# A nanobody interface on Leptospira VapC

The target is the ribonuclease VapC from Leptospira, or possibly one domain of it. The binding site is a largely helical surface that mixes aromatic, aliphatic and charged side chains, and the binder is a nanobody of 117 residues.

Target sequence: MLIDSDVLIDYLRGYEKAIGWLHSISEPISISGYSYFELVEGCRNTKDLQRLEKFISVFEVLWLEEKEIQHALSILKINKFKNGMGFIDCLIGQTCISYKRRLYTFNLKHYKAFPGIKISKPYEK

Starting nanobody: QVQLVESGGGLVQAGGSLRLSCAASGITVDDYDMAWYRQDPGKQRALVARILILGATTYDDSVKGRFTISRDNAKNTVHLQMNSLKPEDTAVYYCNARTPVKGSNYWGQGTQVTVSS

Computed backbone of the complex, before any changes:
């Protein structure tokens, strides 16, 4: 299973439903390296970064190879002006396709652009 | 081997204060989501306070503004500062350490807190 940045941010902010959901998972969990980039960019100081590094160490971090990144770019070109897809979401969506993982997210609108992507909401907000 | 040892419980009058301590061995408290739970006779343990691996804290509504969870990494200890205590706060308090995702889940043996009117 692969967890999107928005769910991880909910956990980091102390949202109880996100904490409870993460604590309940019994299978291996992955994140996209591009969610990792996004989380690092959101850090305000070195202390936040050090704490984030500890948190990320409990996940398998998944990266794309060049051809997969190029395919994500082609999806972005097609969809950028249709639904306002950002490049990070595009890379995360491609990660789910390349590794054949179900993505847990609340951002269903953008990821529908990927044929065959499997998406689920982790909990009710 | 992992051990969590609670201390600092006891008898106190309403309006008073206690400071609970949870000394950890076999784990580093900074690597875990740490929590205090309470248990009333015949009931399941209920969350009182949590401090996440990244420092965010959450509290049960009944203790907000009165209780403070904190972490002392140098002593490998988690604390619960309990102020303005009420008779309703009487319970056995347990320290909990849990990995942020599936993994280890450790409990202490508990410490009794008794608040008299």
């Amino acid at each position: 299973m692969l967890i999107d940045s928005d769910v991880l941010i909910d956990y980091l902010r102390g949202y109880e439903k996100a904490i409870g959901w993460l604590h309940s998972i019994s299978e291996p969990i992955s994140i996209s390296g591009y969610s990792y980039f996004e989380l690092v960019e959101g850090c305000r100081n070195t202390k936040d970064l050090q704490r984030l590094e500890k948190f990320i160490s409990v996940f398998e971090v998944l990266w794309l190879e060049e051809k997969e990144i190029q395919h994500a770019l082609s999806i972005l070109k097609i969809n950028k002006f249709k639904n306002g897809m950002g490049f990070i979401d595009c890379l995360i969506g491609q990660t789910c396709i390349s590794y054949k993982r179900r993505l847990y997210t609340f951002n269903l609108k953008h990821y529908k652009a990927f044929p065959g992507i499997k998406i689920s909401k982790p909990y009710e907000k | 081997q992992v051990q969590l040892v609670e201390s600092g419980g006891g008898l106190v009058q309403a309006g008073g204060s206690l400071r609970l301590s949870c000394a950890a061995s076999g784990i580093t408290v900074d690597d875990y989501d740490m929590a205090w739970y309470r248990q009333d006779p015949g009931k399941q343990r209920a969350l009182v306070a949590r401090i996440l691996i990244l420092g965010a804290t959450t509290y049960d509504d009944s203790v907000k503004g009165r209780f403070t969870i904190s972490r002392d990494n140098a002593k490998n200890t988690v604390h619960l500062q309990m102020n303005s205590l009420k008779p309703e706060d009487t319970a056995v308090y347990y320290c909990n350490a849990r990995t942020p995702v599936k993994g280890s889940n450790y409990w202490g043996q508990g410490t009794q807190v008794t608040v008299s009117s």

Residues are numbered sequentially along each chain, without an antibody numbering scheme. Each candidate carries substitutions in the parent, meaning the best nanobody up to that point. All structures and outcomes are computed predictions, not laboratory measurements.

## CDR2 at target Y11, E16 and I19, and CDR3 at H23

The first candidate is R50M+L52F. In the parent's CDR2, R50 forms a salt bridge with target E16 and packs against I19, while L52 rests on target Y11 and I19. According to the prediction, the pair makes the binder worse at holding the target. No reliable bound structure emerges. Lost charge pairing or added bulk could be responsible.

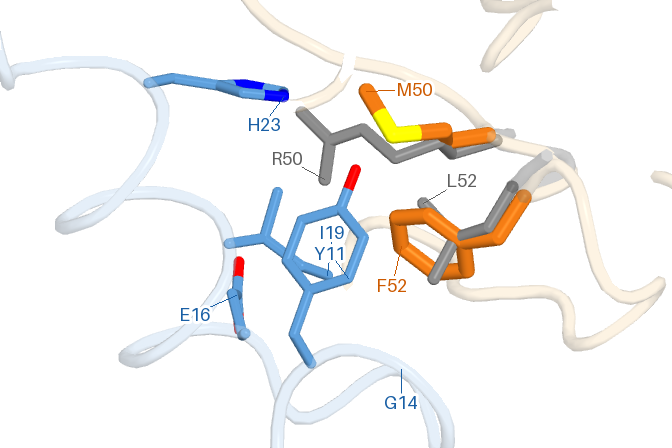
R50M+L52F near target Y11, E16 and I19, with old side chains in gray, new ones in orange and target residues in blue. These views use one predicted model apiece and draw its polar contacts as dashes; the discussion ignores those that don't recur across predictions.

L52Y changes only the leucine lying against target Y11 and I19. Predicted binding is down relative to the parent. The complex becomes uncertain, possibly because a rigid aromatic ring fits poorly where a smaller, branched side chain sat.

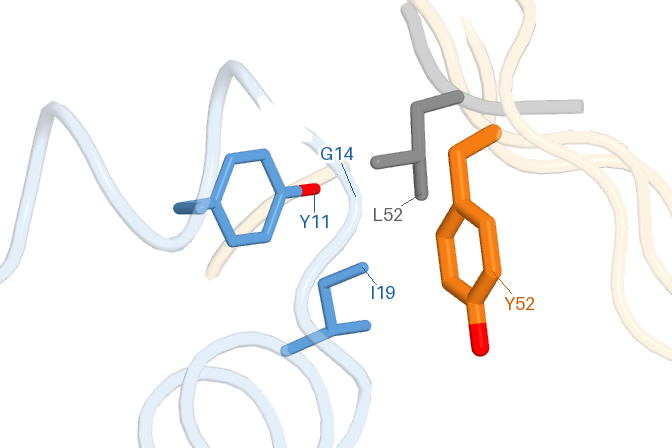
L52Y with target Y11, G14 and I19.

L52F+R98L alters the same leucine along with R98 in CDR3, which packs on target H23 and hydrogen-bonds to its backbone. Incorporating both is expected to reduce affinity. Neither new residue can be placed with confidence. Leucine cannot supply arginine's side-chain hydrogen bond, but its effect is not separable from that of the phenylalanine.

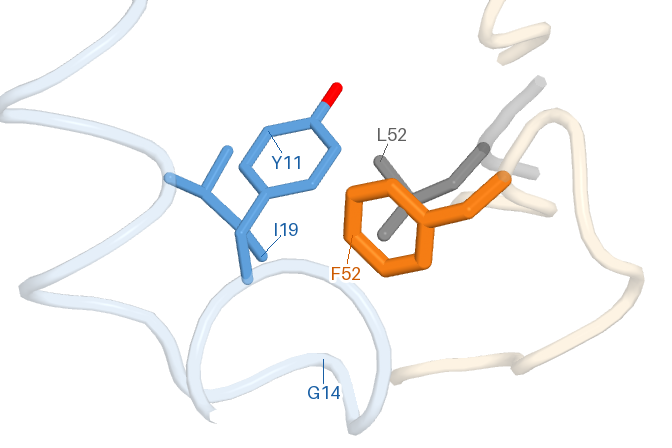
L52F with target Y11, G14 and I19.

R98Q places a neutral amide at the position that contacts the ring and backbone of target H23. The prediction has this binder holding the target better. Q98 keeps the packing and the backbone hydrogen bond, and also bonds to the histidine side chain. An amide can both donate and accept hydrogen bonds, which plausibly suits histidine. This candidate becomes the parent.

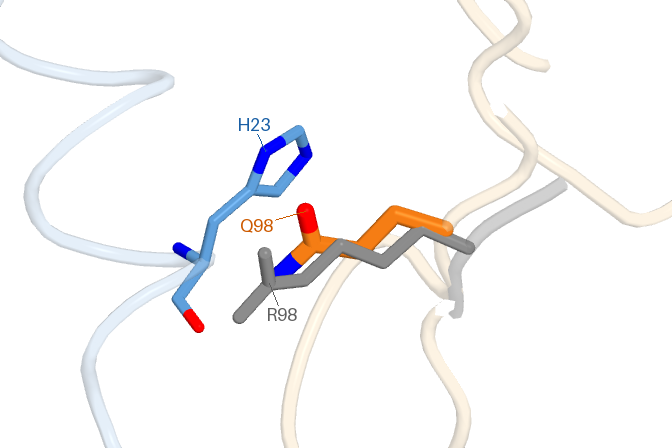
R98Q beside target H23.

L52F now appears alone, again replacing the leucine on target Y11 and I19. Computed binding is sharply down against the parent, and the docking is unresolved. Together with the tyrosine result, this suggests that the space suits leucine better than an aromatic ring.

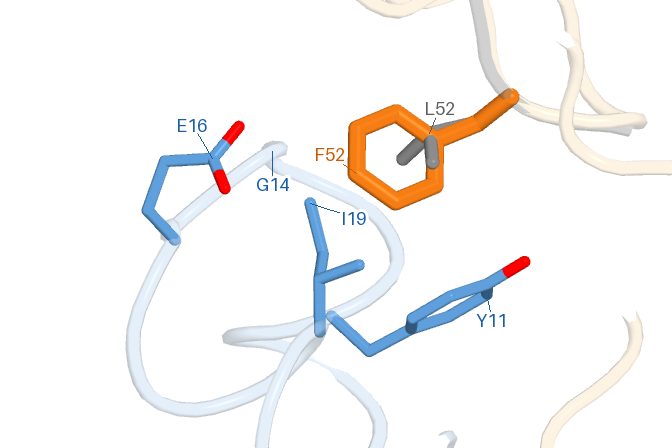
L52F laid onto the earlier design's pose, with target Y11, G14, E16 and I19.

## CDR2 at target R51 and E16, and the CDR3 tip

L54R+K102L changes both loops. Binder L54 packs on target L12, R51 and F55, whereas binder K102 only grazes target L22, I25, E27 and P28. The combination is predicted to reduce affinity. It yields no dependable binding mode. An arginine beside target R51 could be repelled, though the leucine may also contribute.

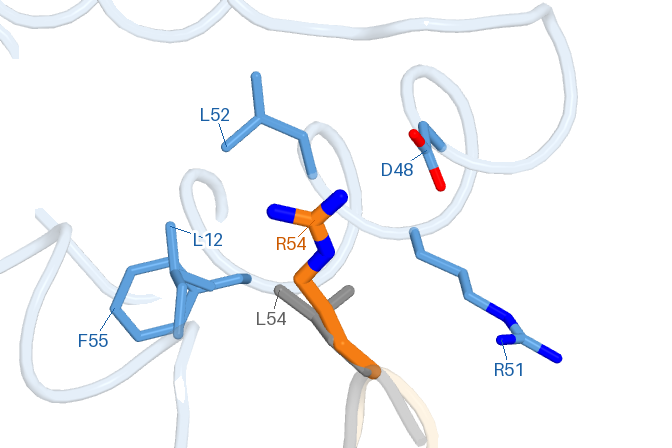
L54R with target L12, D48, R51, L52 and F55.

R50K keeps the positive charge at the position that pairs with target E16 and packs on I19. According to the prediction, it makes the binder much worse at holding the target. The bound orientation is no longer well defined. Charge alone is evidently insufficient, and arginine's reach and flat, multiply hydrogen-bonding guanidinium group probably matter.

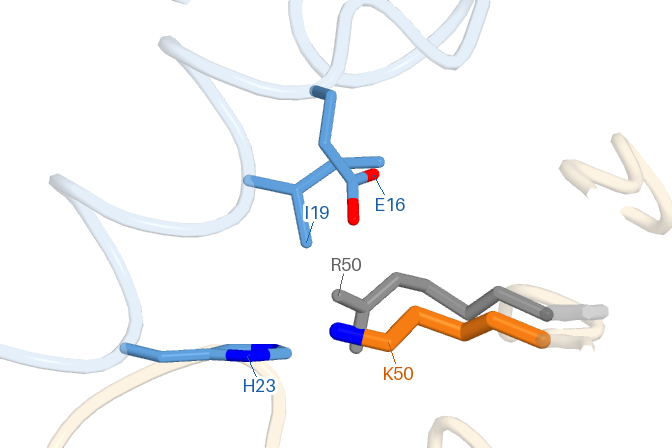
R50K with target E16, I19 and H23.

R50Q+T58I replaces two partners of target E16: the salt-bridging R50, and binder T58, which hydrogen-bonds to E16 and packs on target G14. Modelled binding falls far below the parent's. There is no trustworthy complex to inspect, but the glutamate would be left without a countercharge or the threonine hydroxyl, a likely cost.

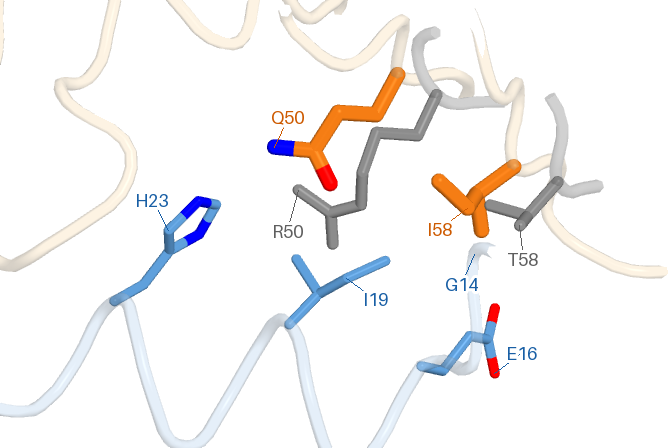
R50Q+T58I with target G14, E16, I19 and H23.

R50F+L52P replaces the arginine on target E16 and I19 and the leucine on target Y11 and I19. Incorporating the pair is expected to reduce affinity greatly. The nanobody's placement is uncertain. Phenylalanine cannot form the salt bridge and proline may distort CDR2, so either could account for the loss.

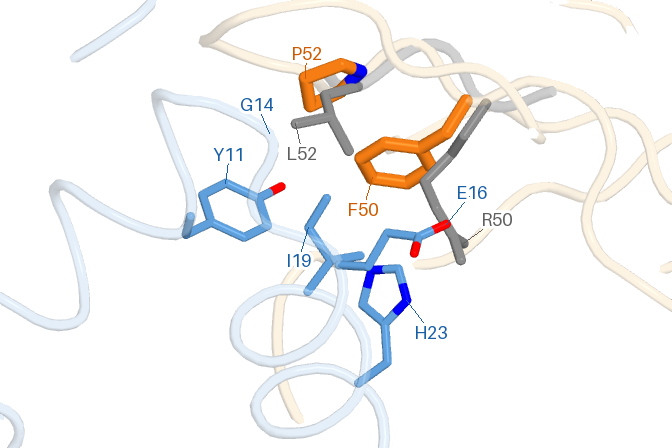
R50F+L52P with target Y11, G14, E16, I19 and H23.

## CDR3 and CDR1 around target Y11 and H23

Q98R+P100A restores arginine in place of the glutamine bonded to target H23, and changes the proline that packs on target F55. The prediction leaves the binder about as good at holding the target as the parent. R98 packs on H23 without hydrogen bonds, and binder D33 loses contact with that histidine. Meanwhile, A100 touches target Y11 as well as F55, binder D30 pairs with target R51, and binder L54 and A56 reach target D48 and R13, respectively. Gains and losses may cancel, and the parent is retained.

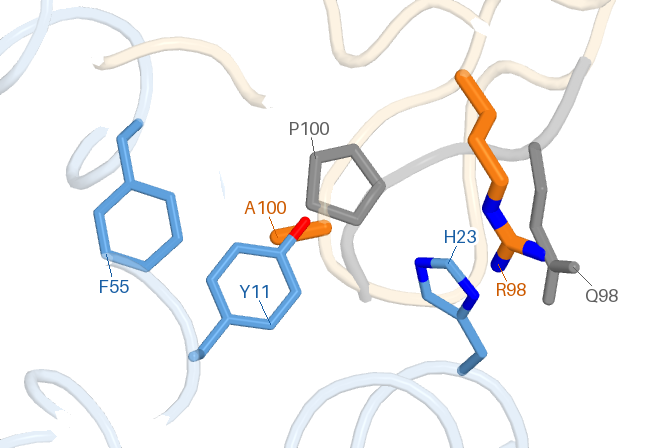
Q98R+P100A with target Y11, H23 and F55.

D33G removes a CDR1 side chain that packs against and hydrogen-bonds to both target Y11 and H23. Predicted binding is down relative to the parent. G33 makes no persistent contact. Binder L52 shifts from target Y11 to L12, Q98 loses its bond to the target H23 backbone, and V101 leaves target I29. New contacts from binder D30 and I53 to target R51 apparently do not compensate, suggesting that the aspartate helps position all three loops.

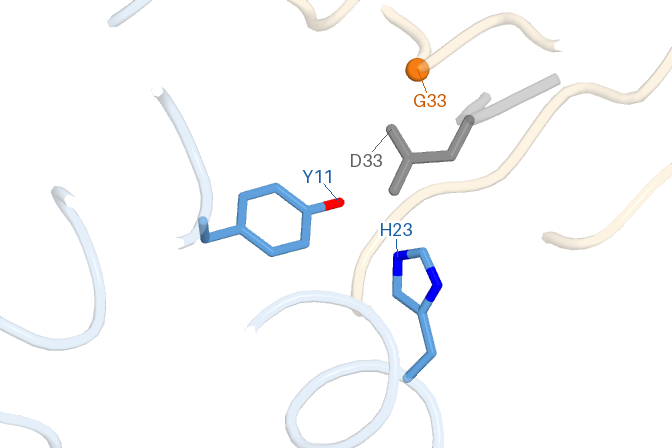
D33G with target Y11 and H23.

## The CDR3 tip and CDR2 across the site

R50S+V101M changes the arginine paired with target E16 and the valine nestled among target L22, I29, V58 and F59. Incorporating both is predicted to reduce affinity severely. No convincing complex forms in the model. Since even lysine fares badly at binder position 50, serine could explain the result, leaving methionine's effect unknown.

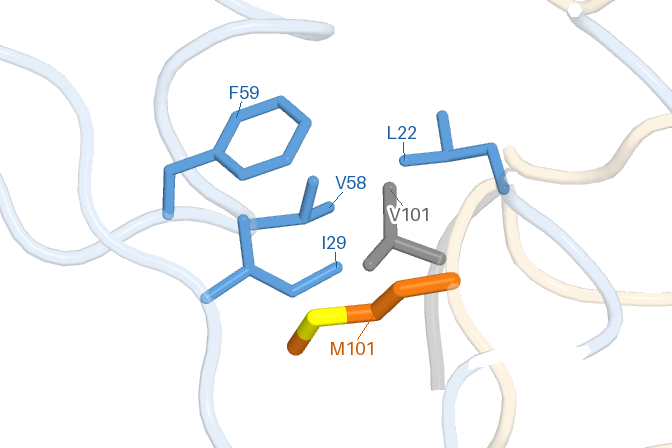
V101M with target L22, I29, V58 and F59.

T58H+K102Y introduces two rings. Binder T58 contacts target G14 and E16, and binder K102 brushes target L22, I25, E27 and P28. According to the prediction, the pair makes the binder worse at holding the target. The pose is too uncertain to show why, though crowding at either position is possible.

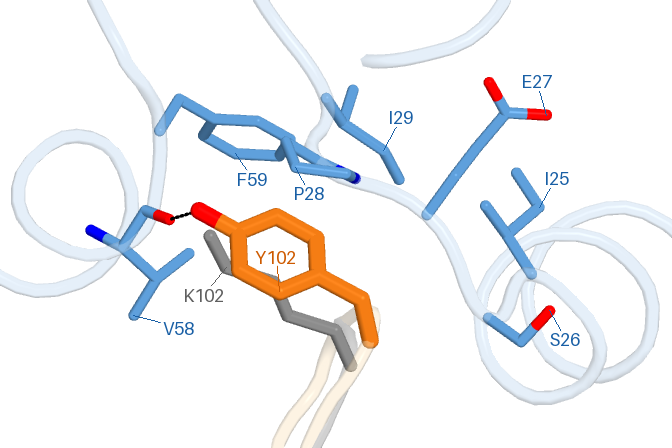
K102Y with target I25, S26, E27, P28, I29, V58 and F59.

L54G+K102G removes the leucine packed on target L12, R51 and F55, along with the lysine that skims the target around I25. Computed binding is up against the parent. Binder G54 has only marginal contact with target R51, and V101 loses target V58, but G102 forms a backbone-to-backbone hydrogen bond with target I25. Glycine's small size and flexibility may let the main chain approach more closely, although neither substitution is tested alone. Both pass into the new parent.

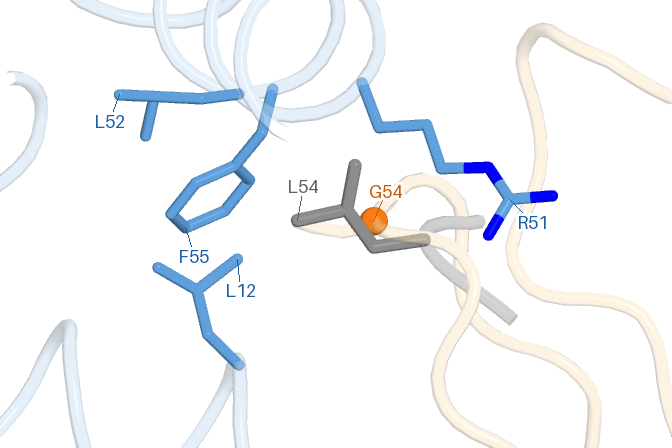
L54G with target L12, R51, L52 and F55.

## CDR2 and CDR3 around target R51 and F55

I53V+P100H changes two neighbours of target F55: binder I53, which also packs on target K54, and binder P100. Incorporating the pair is predicted to boost affinity substantially. V53 keeps its packing and adds backbone hydrogen bonds with target Y11 and R51. H100 packs on target Y11, F55 and V58 and hydrogen-bonds to the F55 backbone. Binder G54 also bonds to target Y11 through its backbone, and binder D30 pairs with target R51.

These gains seem to outweigh the loss of hydrogen bonds from binder T58 to target E16 and from Q98 to the target H23 backbone, as well as the approach of framework R71 to the like-charged target R51. Valine may let CDR2 settle closer while histidine fills space beside the aromatic residues, but their shares are unresolved. This candidate becomes the parent.

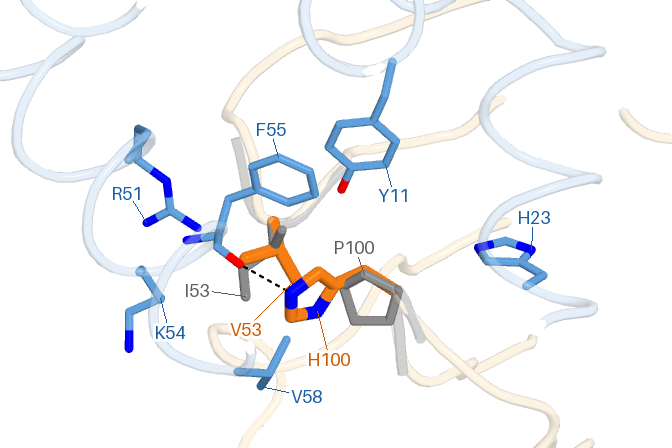
I53V+P100H with target Y11, H23, R51, K54, F55 and V58.

G55D adds a carboxylate at a CDR2 glycine that lies at the fringe of target R51. The prediction has this binder holding the target much less well. D55 packs on R51 and forms a salt bridge with it, and binder T58 regains its bond to target E16. However, binder D30 loses its own bridge to R51, and the backbone bonds from V53 to target R51 and G54 to target Y11 disappear. The new ion pair appears to displace a better network, and the parent is retained.

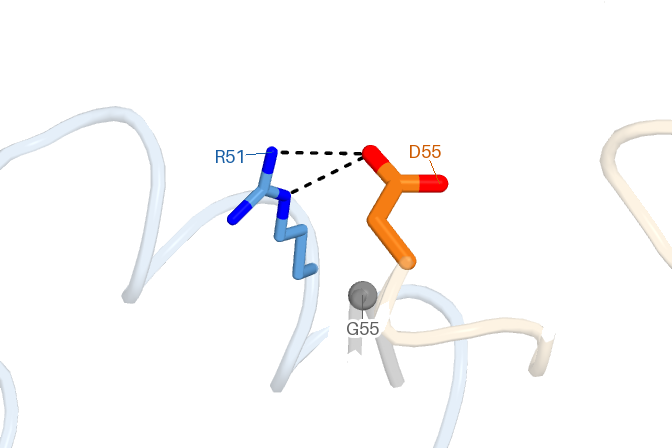
G55D beside target R51.

## The assembled interface

The best design carries I53V+L54G+R98Q+P100H+K102G. Its modelled interface is confident, and its predicted binding is far better than that of the starting nanobody.

Final nanobody: QVQLVESGGGLVQAGGSLRLSCAASGITVDDYDMAWYRQDPGKQRALVARILVGGATTYDDSVKGRFTISRDNAKNTVHLQMNSLKPEDTAVYYCNAQTHVGGSNYWGQGTQVTVSS

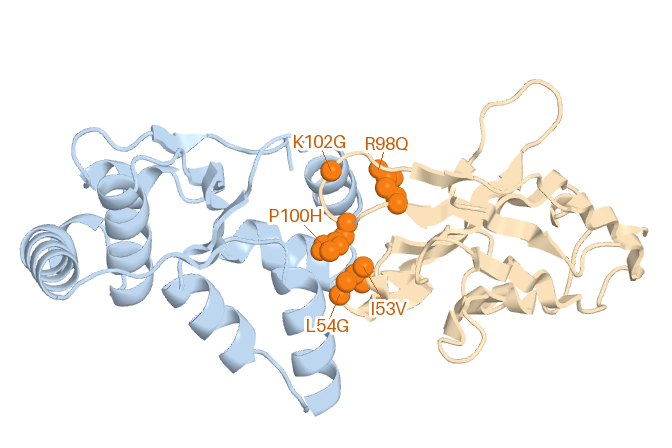
The whole final complex, with the target in pale blue, the binder in pale orange and side chains that differ from the start as orange spheres.

## What the target favors

The predictions favor arginine at binder position 50 for target E16 and I19, leucine at 52 for target Y11 and I19, and aspartate at 33 for target Y11 and H23. Glutamine is preferred at 98, although only its packing on target H23 survives in the final model. In that model, binder D30 pairs with target R51 and K54, and D31 with target K54, while binder V101 occupies the hydrophobic patch of target I25, I29, V58 and F59.

Close backbone contact also appears to be favored. Binder V53 and G54 hydrogen-bond to target Y11 through their main chain, G102 does so with the backbone of target L22 and I25, and H100 supplies a polar ring beside target Y11 and F55. The support for these four residues comes from paired substitutions.

The predictions argue against aromatic rings at binder position 52, replacing R50 even with lysine, and removing the D33 side chain. Candidates with leucine or tyrosine at 102 or arginine at 54 also fare worse, though never with that change isolated. Binder position 55 is better left as glycine than given an aspartate, whose salt bridge comes at the expense of existing bonds around target R51 and Y11.